The target was a Fur family transcriptional regulator from Lactobacillales.

Target sequence: MSQTIVDQTLRKLKANNVRITPQRQAVLEFMIGTHMHPTADDVYQALAGRFPNMSVATIYNNCLLYTS

Starting binder: DEEEKVSKIIRSVGKIYLDELEKIIKKYPNGDSTGKSLFELFKDEVDGKEEDIKDLFDSGFSEEEVEKRLSKNLKEYIIFFKLIIEAKEELKQ

Folding the sequences together gives this model.
Amino acid sequence: MSQTIVDQTLRKLKANNVRITPQRQAVLEFMIGTHMHPTADDVYQALAGRFPNMSVATIYNNCLLYTS
Amino acid sequence: DEEEKVSKIIRSVGKIYLDELEKIIKKYPNGDSTGKSLFELFKDEVDGKEEDIKDLFDSGFSEEEVEKRLSKNLKEYIIFFKLIIEAKEELKQ
Repeated sequence: MSQTIVDQTLRKLKANNVRITPQRQAVLEFMIGTHMHPTADDVYQALAGRFPNMSVATIYNNCLLYTS
Repeated sequence: DEEEKVSKIIRSVGKIYLDELEKIIKKYPNGDSTGKSLFELFKDEVDGKEEDIKDLFDSGFSEEEVEKRLSKNLKEYIIFFKLIIEAKEELKQ
């Protein structure tokens, strides 16, 4: 159920010309999969093991495509 | 002067995208917690752009070029979080 919604959301983002990086996909999957109030720190804690050089600022930048 | 230009851009472009995000949050009147968290993250993002905007002006970009770049980045941010909010609403059903 939630994986199908993740796939649908990724398709909609691509159709809107939003670039999907591995980090952005991981943020999307975490936020869709969690049932509660994720803060930026919650996202960082969930993803830091997969992206060991990731900071809170990196999370914001990857979510925002600002530097790209 | 430069500080004034930076503030002007942040207020004008940020206001447009905060207004758009506010419409998304109002569409989910039970105060979707994801929407509030995303609104806070968006506000922090807009507030954090001051140094990046200043760097662009120091590099010689015009006010119009800076506004375009900021607007593009914020537009993608809005679309990203709008679609996440819609996906989470679908999961509640």

All structures and outcomes here were computed by a predictive model, and none was measured in an experiment.

## Variant 1: Lys49 and Leu91

The binder received arginine in place of Lys49, which lay against target Tyr66, and phenylalanine in place of Leu91, which met target Ser2, Ile5 and Ile32. The pair was predicted to be harmless but no help, so the starting binder remained the working design. In a shifted pose, Arg49 reached target Leu64 and Phe91 met target Ile5 and His35, apparently an even trade.

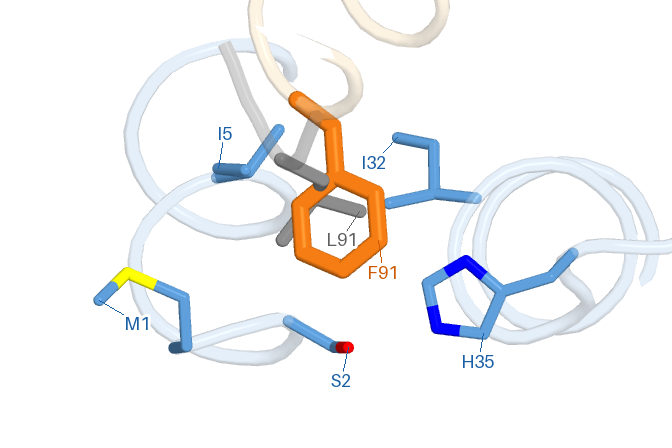
Phenylalanine (orange) in place of binder Leu91 (gray), with target residues in blue, including Ile5, Ile32 and His35. Throughout, dashed lines are the polar contacts of just the one model drawn; the text follows the consensus of the predictions, so the two can differ.

## Variant 2: Asp52 and Phe81

Alanine went in place of Asp52, which touched target Tyr66, and valine in place of Phe81, which touched target Leu64. This variant ranked better and became the working design. The binder repositioned, bringing Ala52 against target Asn61 and binder Glu45 against target Tyr60, while Val81 had no lasting contact. Smaller side chains may have let the helices settle more comfortably.

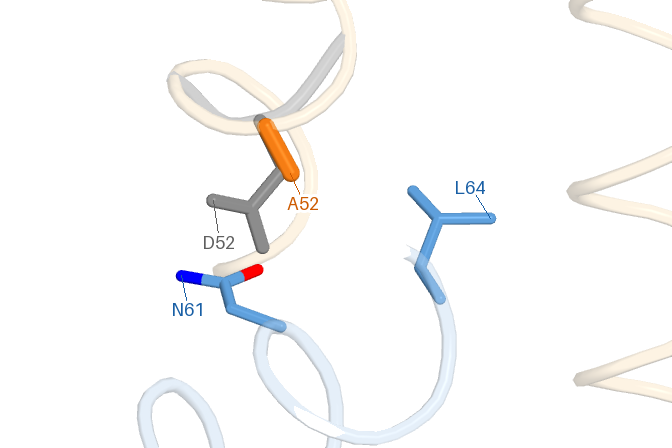
Alanine in place of Asp52 near target Asn61 and Leu64, with the old binder overlaid on the new pose.

## Variant 3: Asn73 and Ile79

Two substitutions fell in helix 3: isoleucine in place of Asn73, which rested on target Cys63 and Leu64, and alanine in place of Ile79, which covered target Asn16 and Val18. The variant underperformed in silico. The model could not place it reliably, perhaps because alanine was too short to cover Val18 or because position 73 needed its polar amide.

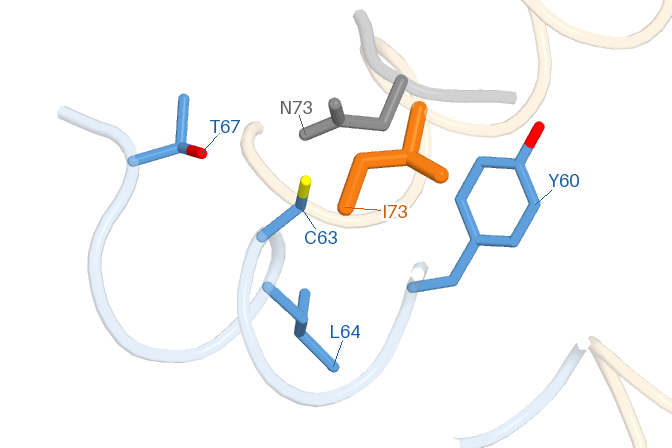
Isoleucine in place of Asn73, with target Tyr60, Cys63, Leu64 and Thr67.

## Variant 4: Leu70 and Phe80

Here the binder had glutamate in place of Leu70, which grazed target Tyr60 and Leu64, and asparagine in place of Phe80, which nestled among target Leu13, Arg24, Val27 and Leu28. It was predicted to bind far more weakly. No dependable pose emerged. Both substitutions put polar groups into largely greasy surroundings, where giving up water was probably costly.

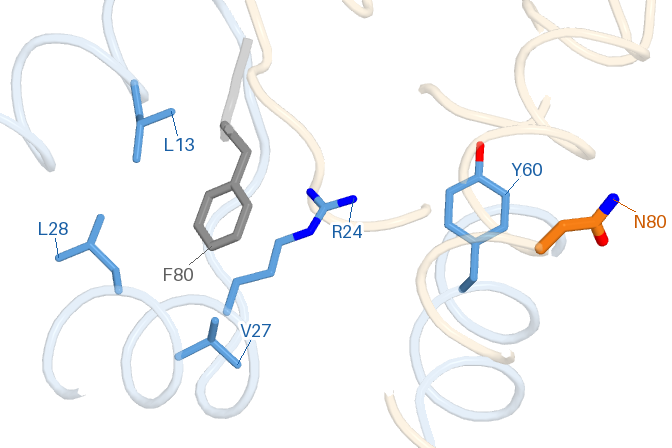
Asparagine in place of Phe80, overlaid on the earlier pose, with target Leu13, Arg24, Val27 and Leu28.

## Variant 5: Glu45 and Ala87

Leucine was put in place of Glu45, which lay on target Val56 and Tyr60, and isoleucine in place of Ala87, which faced target Ile32. The result ranked far worse, with its docking left uncertain. Extra hydrophobic surface helps only where it fits, and a branched side chain at 87 may have crowded Ile32.

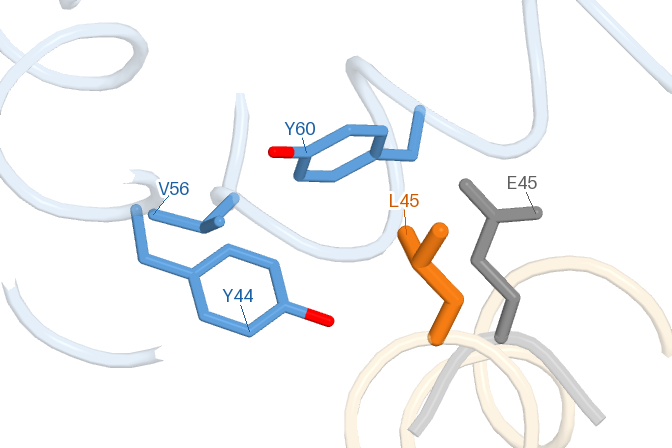
Leucine in place of Glu45, with target Tyr44, Val56 and Tyr60.

## Variant 6: Tyr77 and Ala87

This variant carried histidine in place of Tyr77, which brushed target Tyr60, and asparagine in place of Ala87, the neighbor of target Ile32. The combination was predicted to be harmful and gave no trustworthy complex. Both larger residues at 87, one greasy and one polar, had now accompanied a decline, suggesting limited room, although neither was tested alone.

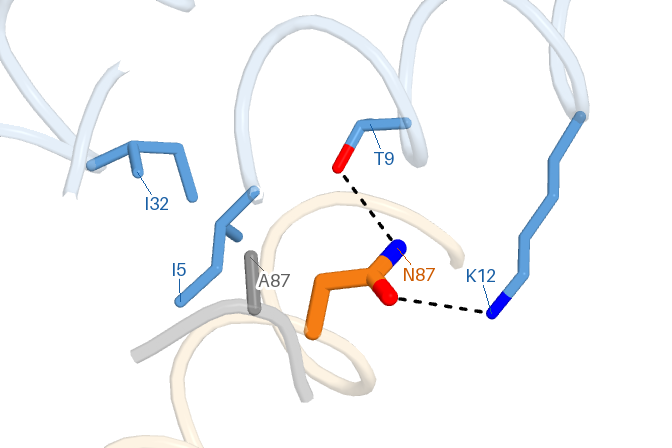
Asparagine in place of Ala87, with target Ile5, Thr9, Lys12 and Ile32.

## Variant 7: Arg69 and Phe80

Lysine came in place of Arg69, which touched target Ser68, and valine in place of Phe80, in the patch around target Leu13 and Leu28. The variant ranked worse, and its position on the target was unresolved. Valine may have been too short to fill the patch, though lysine also offered fewer hydrogen-bonding options than arginine.

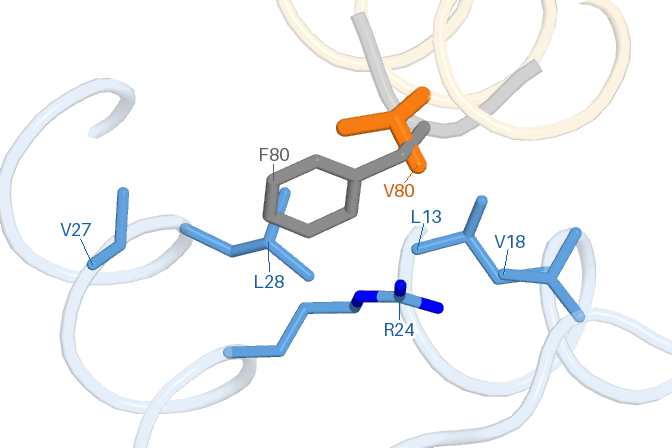
Valine in place of Phe80, with target Leu13, Arg24, Val27 and Leu28.

## Variant 8: Lys72 and Phe80

The substitutions were arginine in place of Lys72, which had no regular partner, and leucine in place of Phe80, in that same target patch. Predicted to bind more tightly, this became the working design.

Leu80 kept target Leu13, Arg24 and Leu28 but let go of Val27. Arg72 lay against target Arg19 despite their like charges. Elsewhere, binder Ser33 hydrogen-bonded to the backbone of target His37, and the binder's Gly48 backbone and Lys49 bonded to target Asn62. Leucine plausibly filled the patch while letting helix 2 seat better.

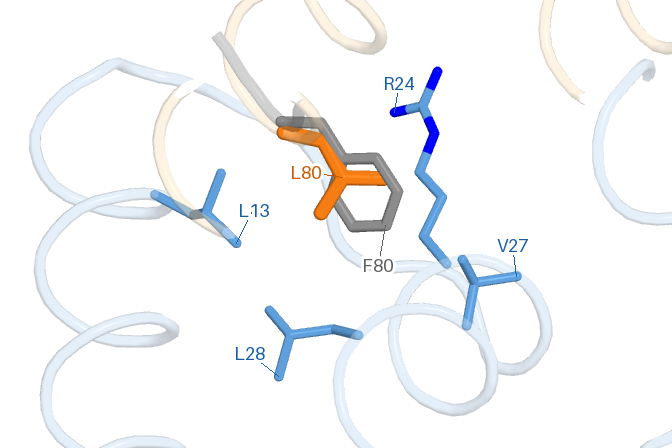
Leucine in place of Phe80, with target Leu13, Arg24, Val27 and Leu28.

## Variant 9: Glu4, Ser33, Glu45 and Ala52

The binder took lysine in place of Glu4, which had no steady contact; glutamate in place of Ser33, bonded to target His37; isoleucine in place of Glu45, which skimmed target Asn61; and serine in place of Ala52, which touched target Asn62. It underperformed in silico.

The pose moved, and Ile45 found target Tyr60 and Leu64. However, Glu33 merely leaned on His37, Ser52 lost contact, and the hydrogen bonds to Asn62 vanished. Those losses probably outweighed the new packing.

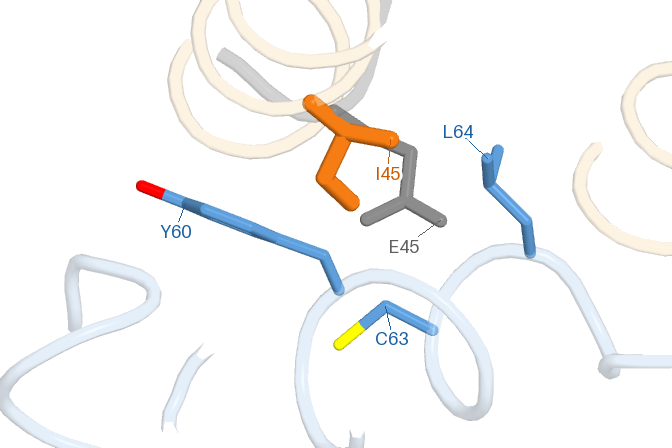
Isoleucine in place of Glu45 near target Tyr60, Cys63 and Leu64, with the old binder overlaid on the new pose.

## Variant 10: Glu40, Leu41, Arg72 and Ile79

Helix 2 received glutamine in place of Glu40, beside target Ala40, and aspartate in place of Leu41, which covered target Ala40, Val43 and Tyr44. Helix 3 received serine in place of Arg72, beside target Arg19, and valine in place of Ile79, on target Asn16 and Val18. The variant ranked far worse and could not be docked with confidence. A carboxylate on the hydrophobic surface under Leu41 was the likeliest of several possible causes.

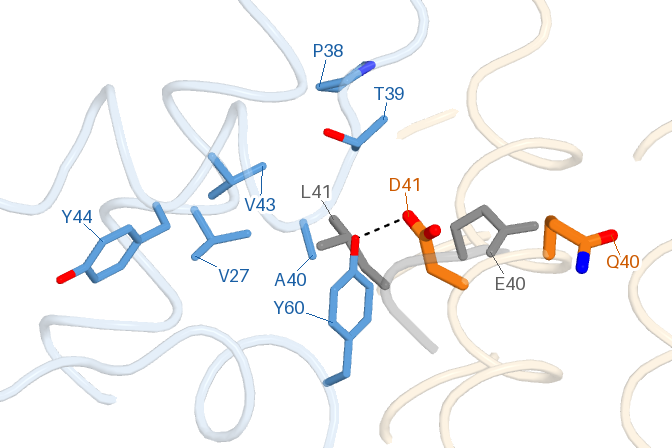
Aspartate in place of Leu41 and glutamine in place of Glu40, with target Ala40, Val43 and Tyr44.

## Variant 11: Lys49 and Leu91

Serine went in place of Lys49, which bonded to target Asn62 and touched Leu65, and glutamine in place of Leu91, which met target Ser2, Ile5 and Ile32. The pair was predicted to be helpful and was carried forward.

Gln91 still lay against Ile5 and Ile32 and added a hydrogen bond to the Ile32 backbone. Ser49 only grazed its partners, but binder Ala52 now reached target Leu65 and Tyr66. Glutamine's ability both to pack and to bond may have suited this edge.

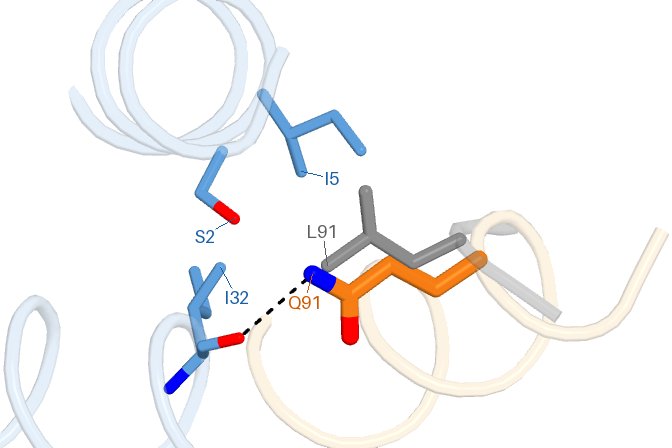
Glutamine in place of Leu91, with target Ser2, Ile5 and Ile32.

## Variant 12: Leu56, Glu76, Tyr77 and Leu80

This variant had tyrosine in place of Leu56, on target Tyr66; tryptophan in place of Glu76, salt-bridged to target Arg19 and Arg24; phenylalanine in place of Tyr77, just touching target Arg24; and threonine in place of Leu80, on target Leu13 and Leu28. Predicted binding was far weaker, with no credible pose. Tryptophan could not neutralize the arginines, and threonine was short and polar for the leucine patch, so either might explain the decline.

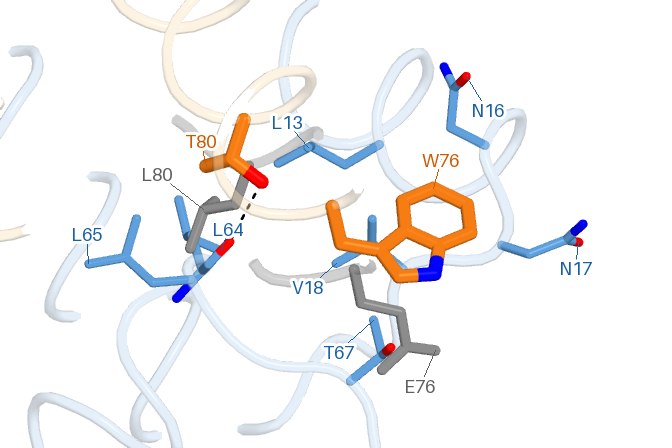
Tryptophan in place of Glu76 and threonine in place of Leu80, with target Leu13, Asn16, Val18 and Leu65.

## Variant 13: Leu38 and Leu83

Aspartate was introduced in place of Leu38, which rested on target Met31, and phenylalanine in place of Leu83, which met target Lys12 and Leu13. The variant underperformed badly in silico, leaving no reliable structure. A charge against methionine seemed the more disruptive change, since phenylalanine preserved the hydrophobic character of its position.

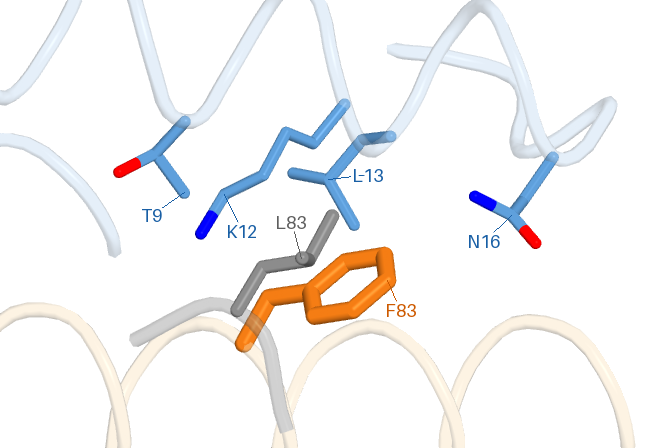
Phenylalanine in place of Leu83, with target Thr9, Lys12, Leu13 and Asn16.

## Variant 14: Tyr77 and Ile84

The binder carried methionine in place of Tyr77, at the fringe of target Arg24, and serine in place of Ile84, which sat on target Leu28 and Met31. It ranked far worse. Met77 reached target Tyr60, but Ser84 scarcely touched Leu28 and lost Met31, and helix 2 lost contacts with target Tyr44 and Tyr66. Serine probably left a central hydrophobic spot unfilled.

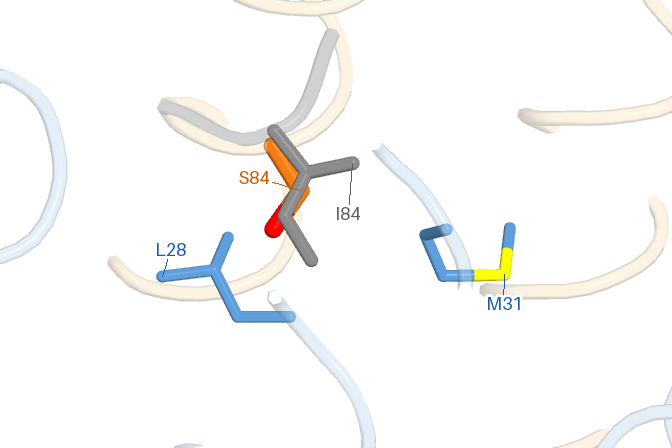
Serine in place of Ile84, with target Leu28 and Met31.

## Variant 15: Asp32, Ser49, Leu80 and Ile84

Glutamine went in place of Asp32, which brushed target His37, and aspartate in place of Ser49, which skimmed target Asn62 and Leu65. With them came isoleucine in place of Leu80 and leucine in place of Ile84, both on the surface around target Leu28. The set was predicted to be very harmful, and the pose became indeterminate. The swapped isomers branch at different carbons and may have fitted poorly, though the new charge at 49 could also have contributed.

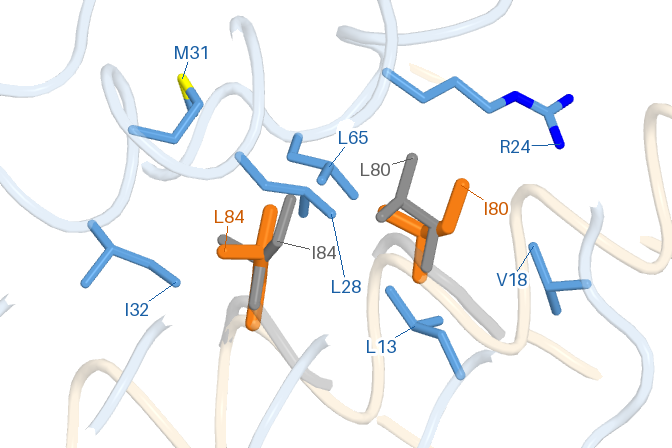
Isoleucine in place of Leu80 and leucine in place of Ile84, with target Leu13, Leu28 and Met31.

## Variant 16: Asp32, Ser37, Gly48 and Tyr77

The binder received serine in place of Asp32, near target His37; valine in place of Ser37, which touched target Thr39 and bonded to the Pro38 backbone; alanine in place of Gly48, whose backbone bonded to target Asn62; and serine in place of Tyr77, which grazed target Arg24. It outperformed the working design in silico and replaced it.

Val37 lay against target Met31 and Thr39, while binder Leu38 lost Met31. Ala48 and Ser77 made only light contacts, and Ser32 none that persisted. Valine's packing or alanine's preference for helices may have helped, but the contacts did not settle the cause.

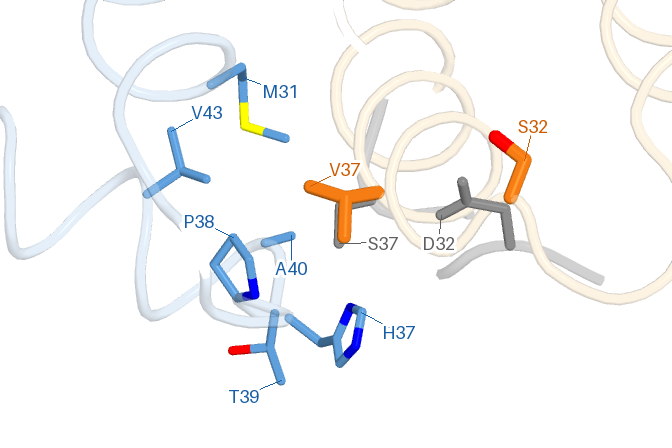
Valine in place of Ser37 and serine in place of Asp32, with target Met31, His37, Pro38 and Thr39.

## Variant 17: Val81 and Leu83

Tyrosine went in place of Val81, which lacked a steady partner, and phenylalanine in place of Leu83, on target Lys12 and Leu13. The variant was predicted to bind more tightly and was kept.

Phe83 retained both partners and extended to target Asn16, while Tyr81 brushed target Val27. Binder Ile84 gained target Val27 and binder Lys88 gained target Ile32, although binder Ser33 lost target His37. Broader packing along helix 3 probably helped. Phenylalanine's acceptance here also pointed to Asp38 as the trouble in variant 13.

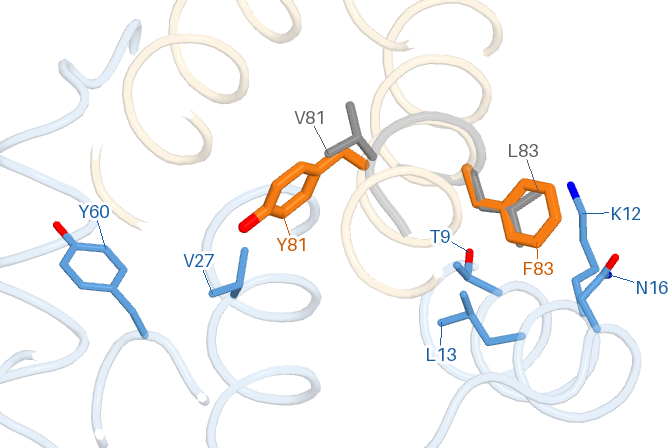
Phenylalanine in place of Leu83 and tyrosine in place of Val81, with target Lys12, Leu13, Asn16 and Val27.

## The resulting design

Variant 17 was the best overall, ranking far above the starting binder with a confidently predicted interface. It carried Ser32, Val37, Ala48, Ser49, Ala52, Arg72, Ser77, Leu80, Tyr81, Phe83 and Gln91.

Final binder: DEEEKVSKIIRSVGKIYLDELEKIIKKYPNGSSTGKVLFELFKDEVDASEEAIKDLFDSGFSEEEVEKRLSRNLKESIILYKFIIEAKEEQKQ

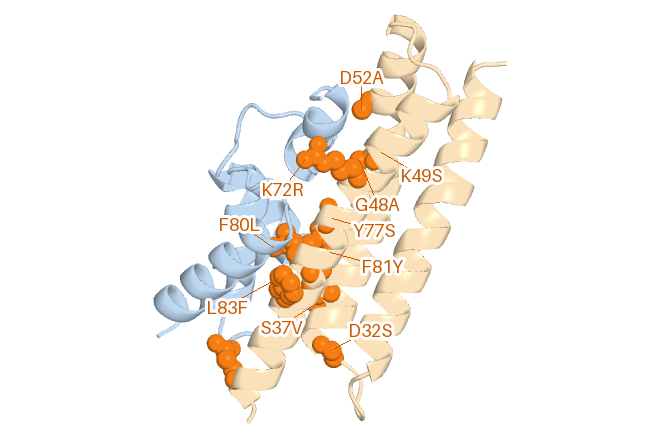
The final complex, with the target pale blue, the binder pale orange and side chains that differ from the start as orange spheres.

## What the predictions favored

Substitutions always came in groups, so these preferences remained inferences. The predictions favored a well-fitted hydrophobic face on binder helix 3: Ile79 on target Val18, Leu80 and Phe83 around target Leu13, and Ile84 on target Val27, Leu28 and Met31, with a small alanine at 87.

Polar binder residues bordered this face. Glu76 paired with target Arg19 and Arg24, Asn73 and Ser77 bonded to target Arg24, and Glu86 paired with target Lys12. Arg69 and Lys88 bonded to the target's backbone.

On helix 2, the predictions favored nonpolar residues at 37, 38 and 41, against target Thr39, Met31, Val43 and Tyr60. Small residues at 48, 49 and 52 suited the stretch around target Asn62, Leu65 and Tyr66.

The changes to avoid, by these predictions, were acids in place of binder leucines 38, 41 or 70, polar or beta-branched residues at 80, and losing Glu76 or Ile84. Shortening Ile79, enlarging Ala87 and putting a hydrophobic residue in place of Glu45 likewise appeared only in variants that ranked worse.